Biochemist: The target is adenylosuccinate synthase from Methylobacteriaceae, and the binder is a 65-residue minibinder.
Target sequence: MKTHAIPLFLALSLATGHVLAHGEAPQAVHGGLVQEAQEMWLELVVKGTEVTVYVLDEARKPVPASQIVGTATVLVGGKSYKVDLSPTGANSVQGTLPVAATSQIVATVSLKIGGKAATARFTNKA
Starting binder sequence: MTAIERIDRLEDEFHRSLDAVNKGEPPSTPMGEAAAPSSGEEARLVIFDRHMALVNRVPREDAAQ

Co-folded model of the target and the binder:
């Protein structure tokens, strides 16, 4: 009985986890890391020197960038860098690191959104 | 003091601690046993963890309203 048949688990190929249980967090739409803060969803994208945070509200709708003020503090090369974030897209704020980031991310994002403080830690280090 | 003001103070302390480590000084926060970190990255990770723990203890009433 050889069975790598692939039972049902193939059906999970779409997996996502369990899929079924339903996503609690939204998928990373911009290829970054997603965290919840204050019932909102923050997606952090760090590419090179650019640090971008996208914000969705509790209904997963874009939060206008004009309502977002904040900073990101990113660990790069054994040092930490504070980056002030400014509106750059419809629901995104962005700032620039003085050195290029690596693929391993450790950061904290601290936002004030409409008078609410939302702070989240992001990491992809195993 | 409001939740926003508490968060602001915690962020000031967080950044001061990171600035001290960037200059090669001991962190200003009492990290205790984080055994003397063998690299600046380890010290910063401890500071990041402590900051999130403190932020998570701030009551969210003002922030939720």
């Amino acid at each position: 009985m050889k069975t790598h048949a692939i039972p049902l688990f193939l059906a999970l190929s779409l997996a996502t986890g369990h899929v079924l249980a339903h996503g609690e967090a939204p998928q990373a739409v911009h290829g970054g890391l997603v965290q919840e803060a204050q019932e909102m969803w923050l997606e952090l994208v760090v590419k090179g020197t650019e640090v971008t945070v996208y914000v969705l509200d509790e209904a997963r709708k874009p939060v206008p960038a004009s309502q977002i003020v904040g900073t990101a503090t990113v660990l790069v090369g054994g040092k930490s860098y504070k980056v002030d974030l400014s509106p750059t897209g419809a629901n995104s704020v962005q700032g620039t690191l003085p050195v290029a980031a690596t693929s391993q991310i450790v950061a904290t994002v601290s936002l004030k959104i409409g008078g609410k403080a939302a702070t989240a830690r992001f990491t992809n280090k195993a | 003091m409001t939740a926003i003001e508490r968060i602001d103070r915690l962020e000031d302390e967080f950044h001061r601690s990171l600035d001290a480590v960037n200059k090669g000084e001991p962190p200003s926060t009492p990290m205790g046993e984080a055994a003397a970190p063998s690299s600046g990255e380890e010290a910063r990770l401890v500071i990041f963890d402590r900051h999130m723990a403190l932020v998570n203890r701030v009551p969210r009433e003002d922030a939720a309203q």
All structures and all effects on binding discussed here are computed by a prediction model; none has been measured in a laboratory. The first mutation is Phe14Tyr, in the binder's first helix, which adds a hydroxyl to an aromatic ring. How does the mutant compare with the starting design?

Structural biologist: It is predicted to bind more weakly, so the starting design remains the incumbent. Phe14 of the binder lies against Thr73, on a strand of the target. The model does not settle on a position for Tyr14, so there are no new contacts to read. A plausible inference is that the ring's surroundings suit a purely nonpolar group better than one carrying a hydroxyl.

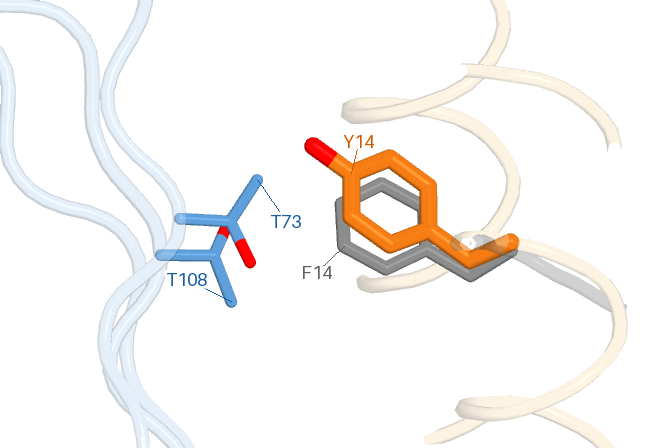
Phe14 (gray) and Tyr14 (orange) in the binder, with the mutant laid onto the earlier design's pose, near target residues Thr73 and Thr108 (blue). The close-ups each come from a single predicted structure, whose polar contacts are dashed; some don't hold up in repeat predictions, and the text doesn't count them.

Biochemist: Next is Leu18Ile, one turn further along the same helix. The two side chains have the same atoms, branched differently. What happens?

Structural biologist: This mutant, too, is predicted to bind more weakly than the incumbent, which stays in place. Leu18 rests on the target's Ser80, a strand residue, whereas Ile18 has no clearly predicted placement. Since both side chains are equally greasy, the difference probably lies in shape rather than polarity.

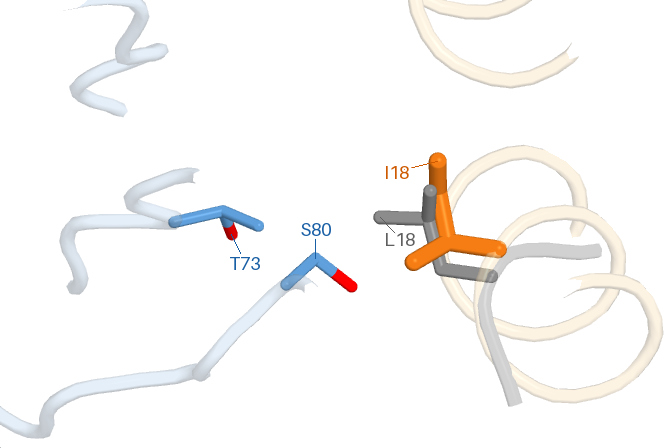
The Leu18Ile mutation in the binder, shown with target residues Thr73 and Ser80.

Biochemist: Glu11Leu, also in the first helix, trades a negative charge for a hydrophobic side chain. What is the effect?

Structural biologist: The mutant is predicted to bind more tightly, and Leu11 is carried forward in a new incumbent. Glu11 hydrogen-bonds to the target's Ser110; Leu11 gives that up and lies against the same serine instead. Elsewhere, the binder's His15 gains a hydrogen bond to Thr73, and its Phe48 now also reaches Thr108. The likely reason is that nonpolar contact is worth more here than a single hydrogen bond from a charged group.

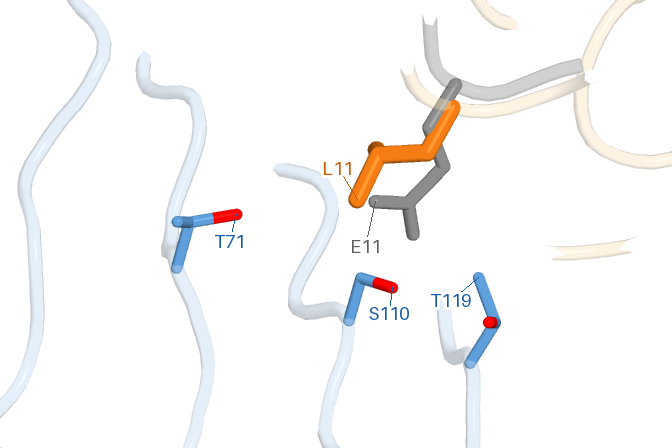
The Glu11Leu mutation in the binder, shown with target residues Thr71, Ser110 and Thr119.

Biochemist: Asn22Thr, near the end of the first helix, replaces an amide with a smaller hydroxyl-bearing side chain. How does that fare?

Structural biologist: Much more weakly: that is the predicted change in binding, and the incumbent keeps Asn22. The asparagine side chain hydrogen-bonds to the target's Ser80, both to its backbone and to its side chain. For Thr22 the model offers no dependable position. Threonine is shorter and has no amide, so it probably cannot replace that pair of bonds.

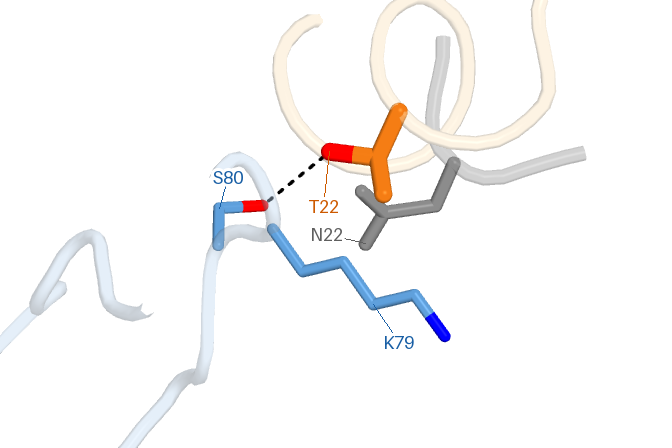
The Asn22Thr mutation in the binder, shown with target residues Lys79 and Ser80.

Biochemist: Now two mutations together, Ile7Leu/Ser38Tyr. Residue 7 is in the first helix, and residue 38 is in a loop of the binder. What does the pair do?

Structural biologist: The double mutant is predicted to bind much more tightly, so Leu7 and Tyr38 both join the incumbent. The contacts do not account for a gain that large. Ile7 packs against the target's Ala117, while Leu7 makes only light contact with Ala117 and Gln38. The binder's residue 38 has no lasting contact with the target, either as serine or as tyrosine. The two changes arrive together, so neither can be given the credit.

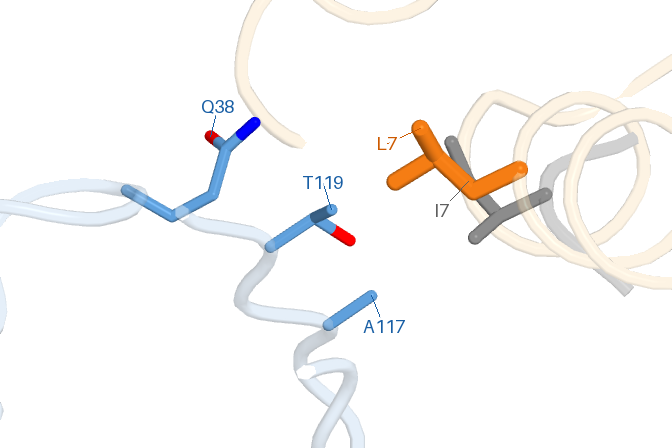
The Ile7Leu mutation in the binder, shown with target residues Gln38, Ala117 and Thr119.

Biochemist: Another pair, this time in the third helix: Met52Gln/Val55Ala. One makes a side chain polar, the other trims one down. What is the result?

Structural biologist: Predicted binding becomes much weaker, and the incumbent is unchanged. Met52 covers the target's Ala120 and Arg121. Gln52 stays on Arg121 and adds a hydrogen bond to its backbone, but loses Ala120. Residue 55 touches Thr119 as valine and as alanine alike. Both mutations remove hydrophobic surface, which may be the cost, though the pair does not show which one matters more.

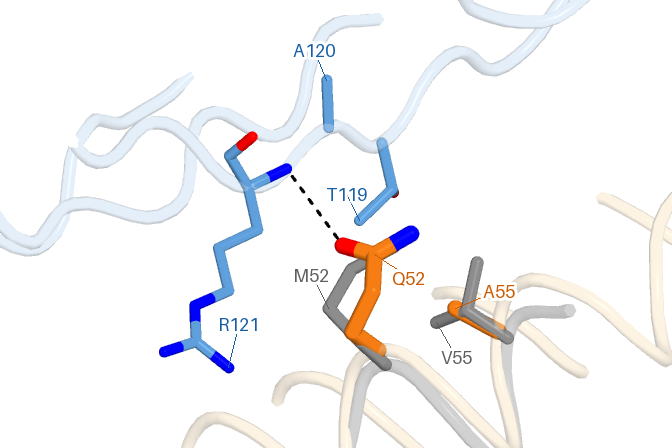
The Met52Gln/Val55Ala double mutation in the binder, shown with target residues Thr119, Ala120 and Arg121.

Biochemist: His51Ala, in the same helix, cuts an aromatic, polar side chain back to a methyl group. Does that change much?

Structural biologist: Yes, the mutant is predicted to bind much more weakly, so His51 stays. The size of the drop is hard to explain from the contacts, because His51 only grazes the target's Thr108, Ser110 and Thr119. Ala51 is not placed with any certainty. Lost side-chain bulk may contribute, but that is a tentative reading.

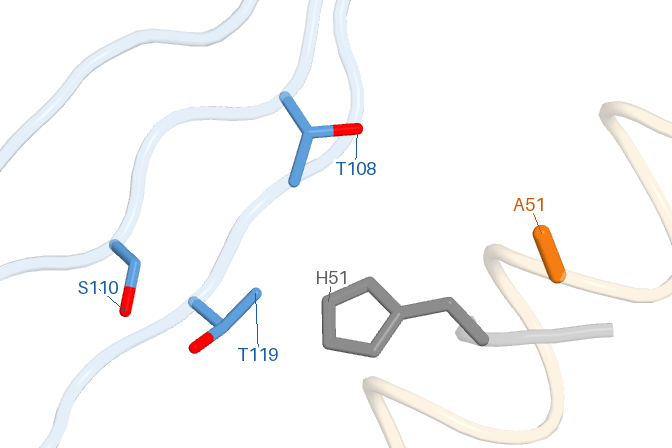
The His51Ala mutation in the binder, shown with target residues Thr108, Ser110 and Thr119.

Biochemist: Next comes Phe14Pro/Leu45Tyr, which puts a proline in the first helix and a larger, aromatic residue in the third. How does this mutant do?

Structural biologist: It is predicted to bind much more weakly than the incumbent, which is kept. In the incumbent, Phe14 lies on the target's Thr73 and Thr108, and Leu45 on Leu75 and Val106. Neither replacement has a position the model trusts. Proline is a poor fit inside a helix, so Phe14Pro is a reasonable suspect, but the effect of Leu45Tyr cannot be separated from it.

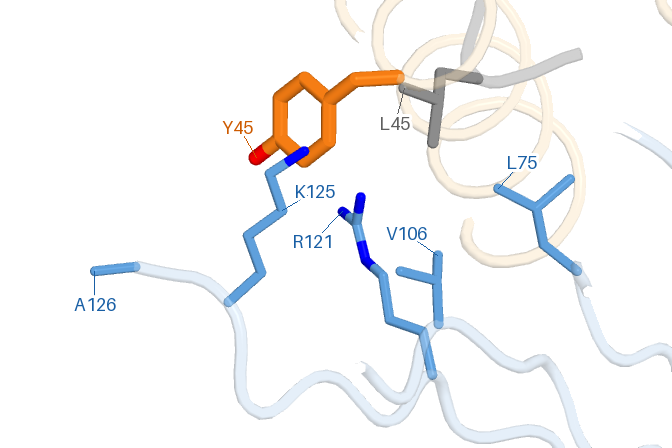
The Leu45Tyr mutation in the binder, shown with target residues Leu75, Val106, Arg121, Lys125 and Ala126.

Biochemist: Ile4Val/Arg44Tyr shortens a side chain at the start of the first helix and swaps a positive charge for an aromatic ring in the third. What follows?

Structural biologist: The double mutant is predicted to bind more tightly, and Val4 and Tyr44 both go forward. Residue 4 makes only faint contacts: Ile4 brushes Lys112, Gly115, Lys116 and Ala117 of the target, and Val4 just the first two. Arg44 lies on Leu75, Gly78 and Lys79 and hydrogen-bonds to the backbone of Gly78. Tyr44 keeps all of that and adds Ser80. Removing a positive charge from beside Lys79 may help, but this pair alone does not assign the gain.

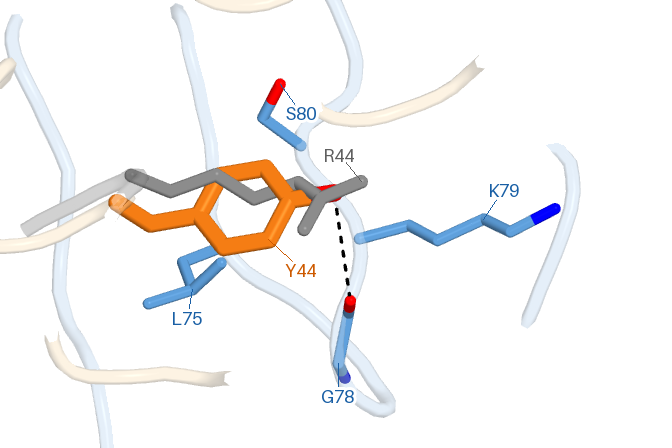
The Arg44Tyr mutation in the binder, shown with target residues Leu75, Gly78, Lys79 and Ser80.

Biochemist: Pro59Glu, towards the far end of the third helix, introduces a negative charge. What does it do?

Structural biologist: With Glu59, binding is predicted to be tighter, and the mutation is carried forward. Pro59 has no lasting contact with the target. Glu59 both packs on and hydrogen-bonds to the target's Gln38, a loop residue. A polar side chain finding a polar partner, where there was no contact before, is the probable reason.

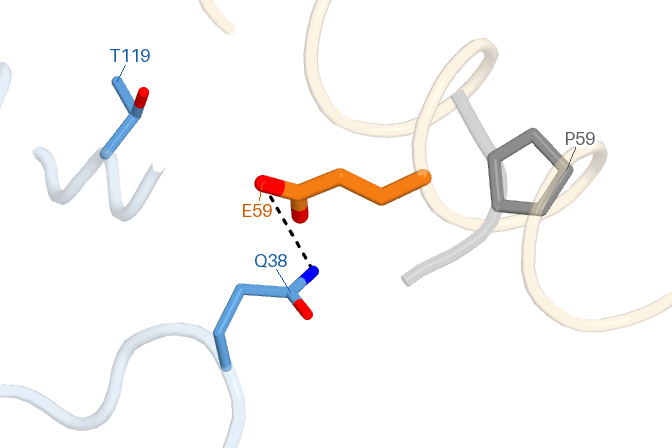
The Pro59Glu mutation in the binder, shown with target residues Gln38 and Thr119.

Biochemist: Phe48Met, in the middle of the third helix, exchanges an aromatic ring for a flexible hydrophobic chain. Where does that leave the mutant?

Structural biologist: Level with the incumbent: predicted binding is about the same, and Phe48 is retained. Phe48 covers the target's Thr73, Val106, Ala107, Thr108 and Arg121. Met48 gives up the two threonines, picks up Leu75 and holds the rest. The binder's Leu45 loses its contact with Val106, while Asn22 regains a hydrogen bond to Ser80. It appears that a sizeable hydrophobic side chain is enough here, aromatic or not.

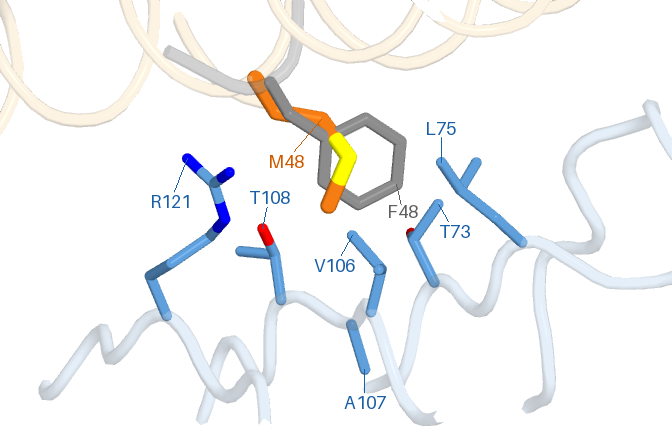
The Phe48Met mutation in the binder, shown with target residues Thr73, Leu75, Val106, Ala107, Thr108 and Arg121.

Biochemist: Tyr44Arg puts the original arginine back at position 44 while leaving the rest of the incumbent alone. What does that show?

Structural biologist: The mutant is predicted to bind more weakly, so Tyr44 stays. This isolates position 44: in this background, tyrosine is favored over arginine. Arg44 still touches Leu75, Gly78 and Lys79 and still hydrogen-bonds to the backbone of Gly78, but it loses Ser80. Other binder residues even gain contacts, so counting contacts would mislead. Like charges, Arg44 beside the target's Lys79, offer a plausible explanation.

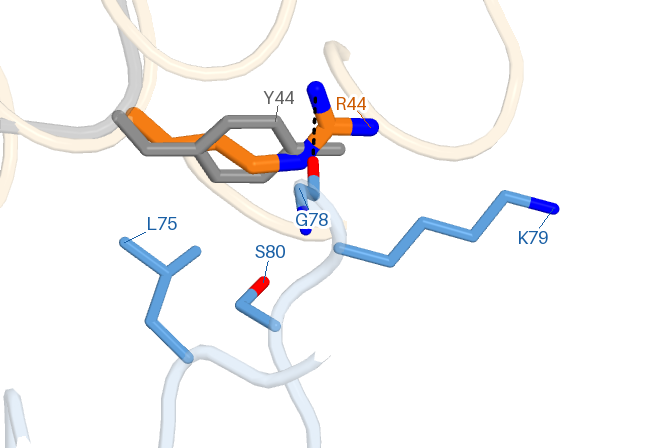
The Tyr44Arg mutation in the binder, shown with target residues Leu75, Gly78, Lys79 and Ser80.

Biochemist: Tyr44Leu/Leu45Glu changes two neighbors, making one aliphatic and the other negatively charged. How does the pair compare?

Structural biologist: Predicted binding is about the same as the incumbent's, and neither mutation is adopted. Leu44 keeps Leu75 and Lys79 but loses Gly78, Ser80 and the hydrogen bond. Leu45 sits on Val106; Glu45 moves to Leu75 and forms a salt bridge with the target's Lys125. The new charge pairing may offset the lost hydrophobic contact, though two changes at once leave that open.

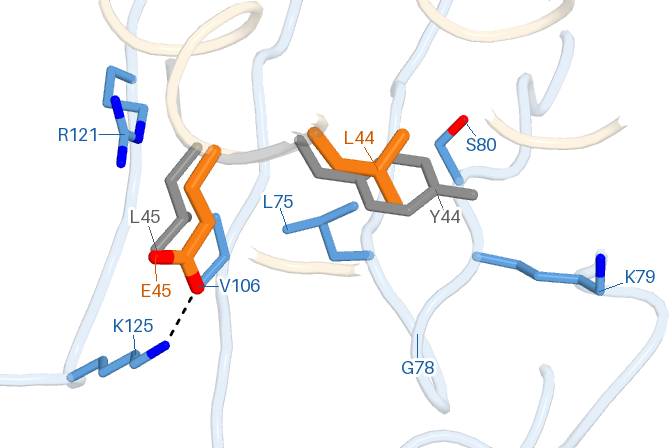
The Tyr44Leu/Leu45Glu double mutation in the binder, shown with target residues Leu75, Gly78, Lys79, Ser80, Val106, Arg121 and Lys125.

Biochemist: Leu7Lys/Phe14Tyr brings the tyrosine back to position 14, together with a positive charge at position 7. What is the outcome?

Structural biologist: This mutant is predicted to bind much more weakly, and the incumbent holds. On paper the new contacts look good: Lys7 packs on Ala117 and hydrogen-bonds to its backbone, and Tyr14 hydrogen-bonds to Thr73 and Thr108. In exchange, the binder's His15 loses its hydrogen bond to Thr73, and Leu45 loses Val106. A hydroxyl among closely packed groups could cause such shifts, but the share due to Lys7 is unknown.

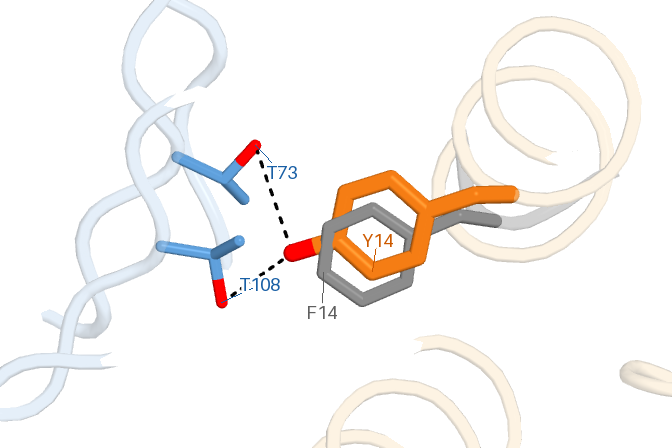
The Phe14Tyr mutation in the binder, shown with target residues Thr73 and Thr108.

Biochemist: Tyr44Leu now appears alone, without the change at position 45. What does it do by itself?

Structural biologist: Nothing much: binding is predicted to be about as tight as before, and Tyr44 remains. Again Leu44 touches only Leu75 and Lys79 of the target and forgoes the hydrogen bond to Gly78. So that bond seems to carry little weight. Tyrosine and leucine are both uncharged, which fits the idea that arginine's charge is the drawback at this position. Since the earlier pair also came out level, Leu45Glu seems to cost little when Leu44 is present.

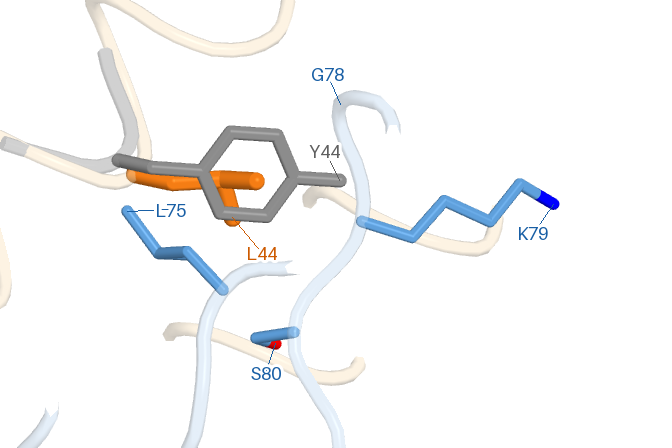
The Tyr44Leu mutation in the binder, shown with target residues Leu75, Gly78, Lys79 and Ser80.

Biochemist: Phe14Tyr/Glu59Tyr places tyrosines in both the first and third helices. How does the mutant fare?

Structural biologist: It is predicted to bind much more weakly, so Phe14 and Glu59 both stay. Tyr14 rests on Thr73 and hydrogen-bonds to Thr108. Tyr59 still packs on the target's Gln38 but swaps the hydrogen bond there for ones to the backbone of Ala117 and Thr119. His15 and Leu45 of the binder again lose their contacts with Thr73 and Val106. The added hydroxyl at position 14 is again a possible cause; the part played by Tyr59 cannot be separated.

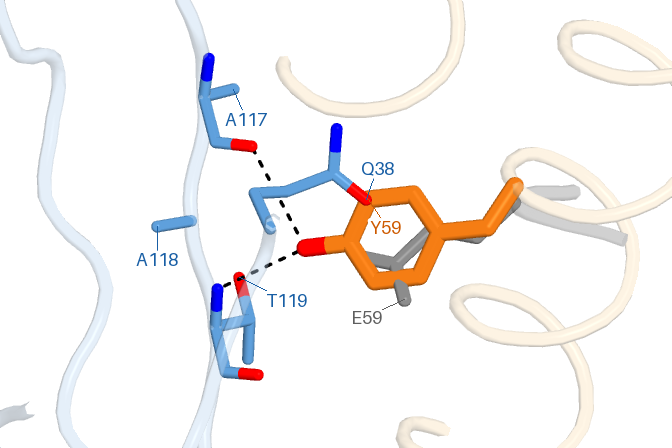
The Glu59Tyr mutation in the binder, shown with target residues Gln38, Ala117, Ala118 and Thr119.

Biochemist: Leu18Ala/Val55Asp shrinks one hydrophobic side chain and replaces another with an acid. What is predicted?

Structural biologist: Much weaker binding, with the incumbent unchanged. Leu18 packs on Ser80 and Val55 on Thr119, and neither replacement is placed reliably. Both mutations take away hydrophobic surface, which is the likeliest common cause, but their separate contributions are not known.

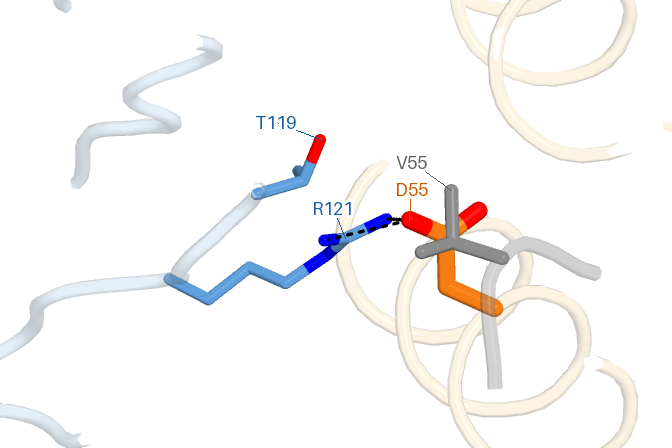
The Val55Asp mutation in the binder, shown with target residues Thr119 and Arg121.

Biochemist: Phe14Tyr is now tested alone in the current incumbent. What does it do without a partner?

Structural biologist: By itself it is predicted to weaken binding by a large margin, and Phe14 is kept. Tyr14 still covers Thr73 and Thr108 and even gains a hydrogen bond to Thr108. Meanwhile, the binder loses His15's hydrogen bond to Thr73, Asn22's packing on Lys79 and Leu45's contact with Val106. The extra polar group seems to disturb its neighbors more than its new bond repays.

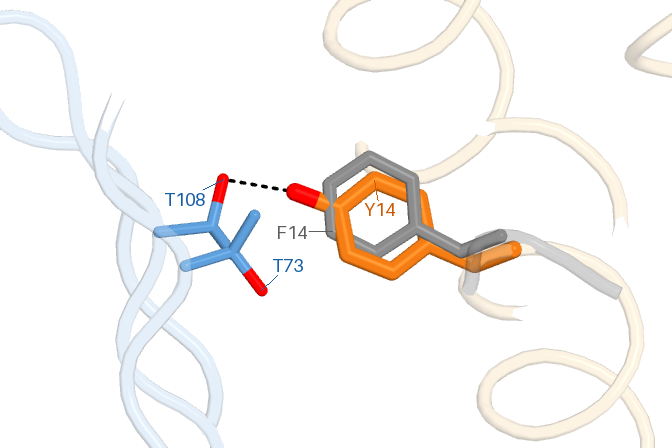
The Phe14Tyr mutation in the binder, made alone in the incumbent, shown with target residues Thr73 and Thr108.

Biochemist: Glu41Arg, at the start of the third helix, reverses a charge. What changes?

Structural biologist: Very little: predicted binding is about the same, and Glu41 stays. Glu41 packs on Leu75 and forms a salt bridge with the target's Lys125. Arg41 keeps Leu75, loses the salt bridge and reaches Gln104 instead. The other contacts may make up for the lost charge pairing, which does not look essential.

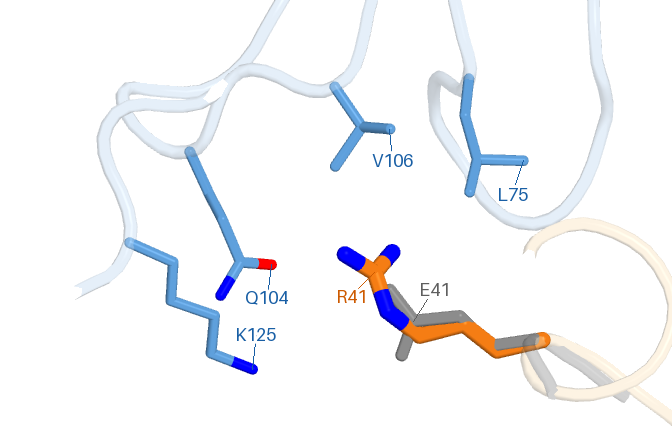
The Glu41Arg mutation in the binder, shown with target residues Leu75, Gln104, Val106 and Lys125.

Biochemist: Which design is the overall best, then?

Structural biologist: The incumbent after Pro59Glu. It carries Ile4Val, Ile7Leu, Glu11Leu, Ser38Tyr, Arg44Tyr and Pro59Glu, and it is predicted to bind much more tightly than the starting design.
Final binder sequence: MTAVERLDRLLDEFHRSLDAVNKGEPPSTPMGEAAAPYSGEEAYLVIFDRHMALVNRVEREDAAQ

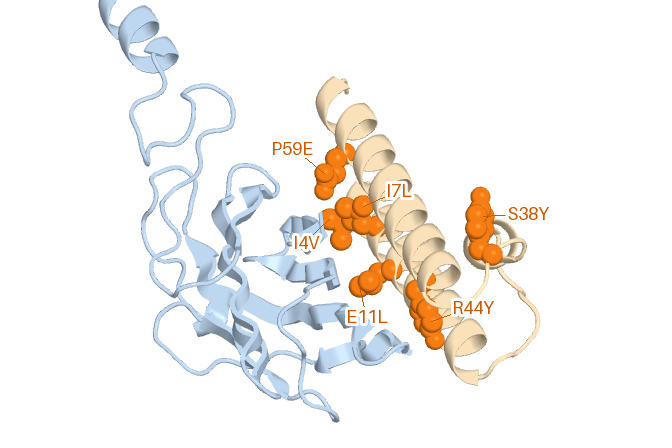
The whole final complex, with the target in pale blue, the binder in pale orange and the side chains that differ from the start as orange spheres.

Biochemist: What does this target want from a binder?

Structural biologist: The predictions favor two helices laid across a strand surface of small and hydrophobic residues, with lysines and an arginine among them. In the first helix, position 14 wants phenylalanine; tyrosine is disfavored every time it appears, even when it gains hydrogen bonds. Position 18 favors leucine over isoleucine, and position 11 favors leucine over glutamate. Position 22 wants asparagine, whose side chain bonds to Ser80.

Biochemist: And the third helix?

Structural biologist: Position 44 favors an uncharged side chain, tyrosine or leucine, over arginine beside Lys79. Position 48 accepts phenylalanine or methionine. Position 51 favors histidine over alanine, for reasons the contacts leave unclear. Glutamate at 59 is favored over proline and reaches Gln38. Positions 52 and 55 probably want to stay hydrophobic, but they were changed only in pairs. Position 41 tolerates either charge, and 45 seems to tolerate glutamate alongside Leu44. Asp8 and Asp49 form salt bridges with Lys112 and Arg121 that no mutation tests.

Biochemist: What should a designer avoid?

Structural biologist: The predictions argue against adding a hydroxyl at position 14, placing a positive charge at 44, or replacing Asn22 with threonine. They also caution against judging a mutant by its new hydrogen bonds alone: Tyr14 gains one and is still predicted to bind much more weakly, while Leu44 loses one at no predicted cost. The large gain from Ile7Leu/Ser38Tyr remains unexplained, and is best treated as a result of the pair.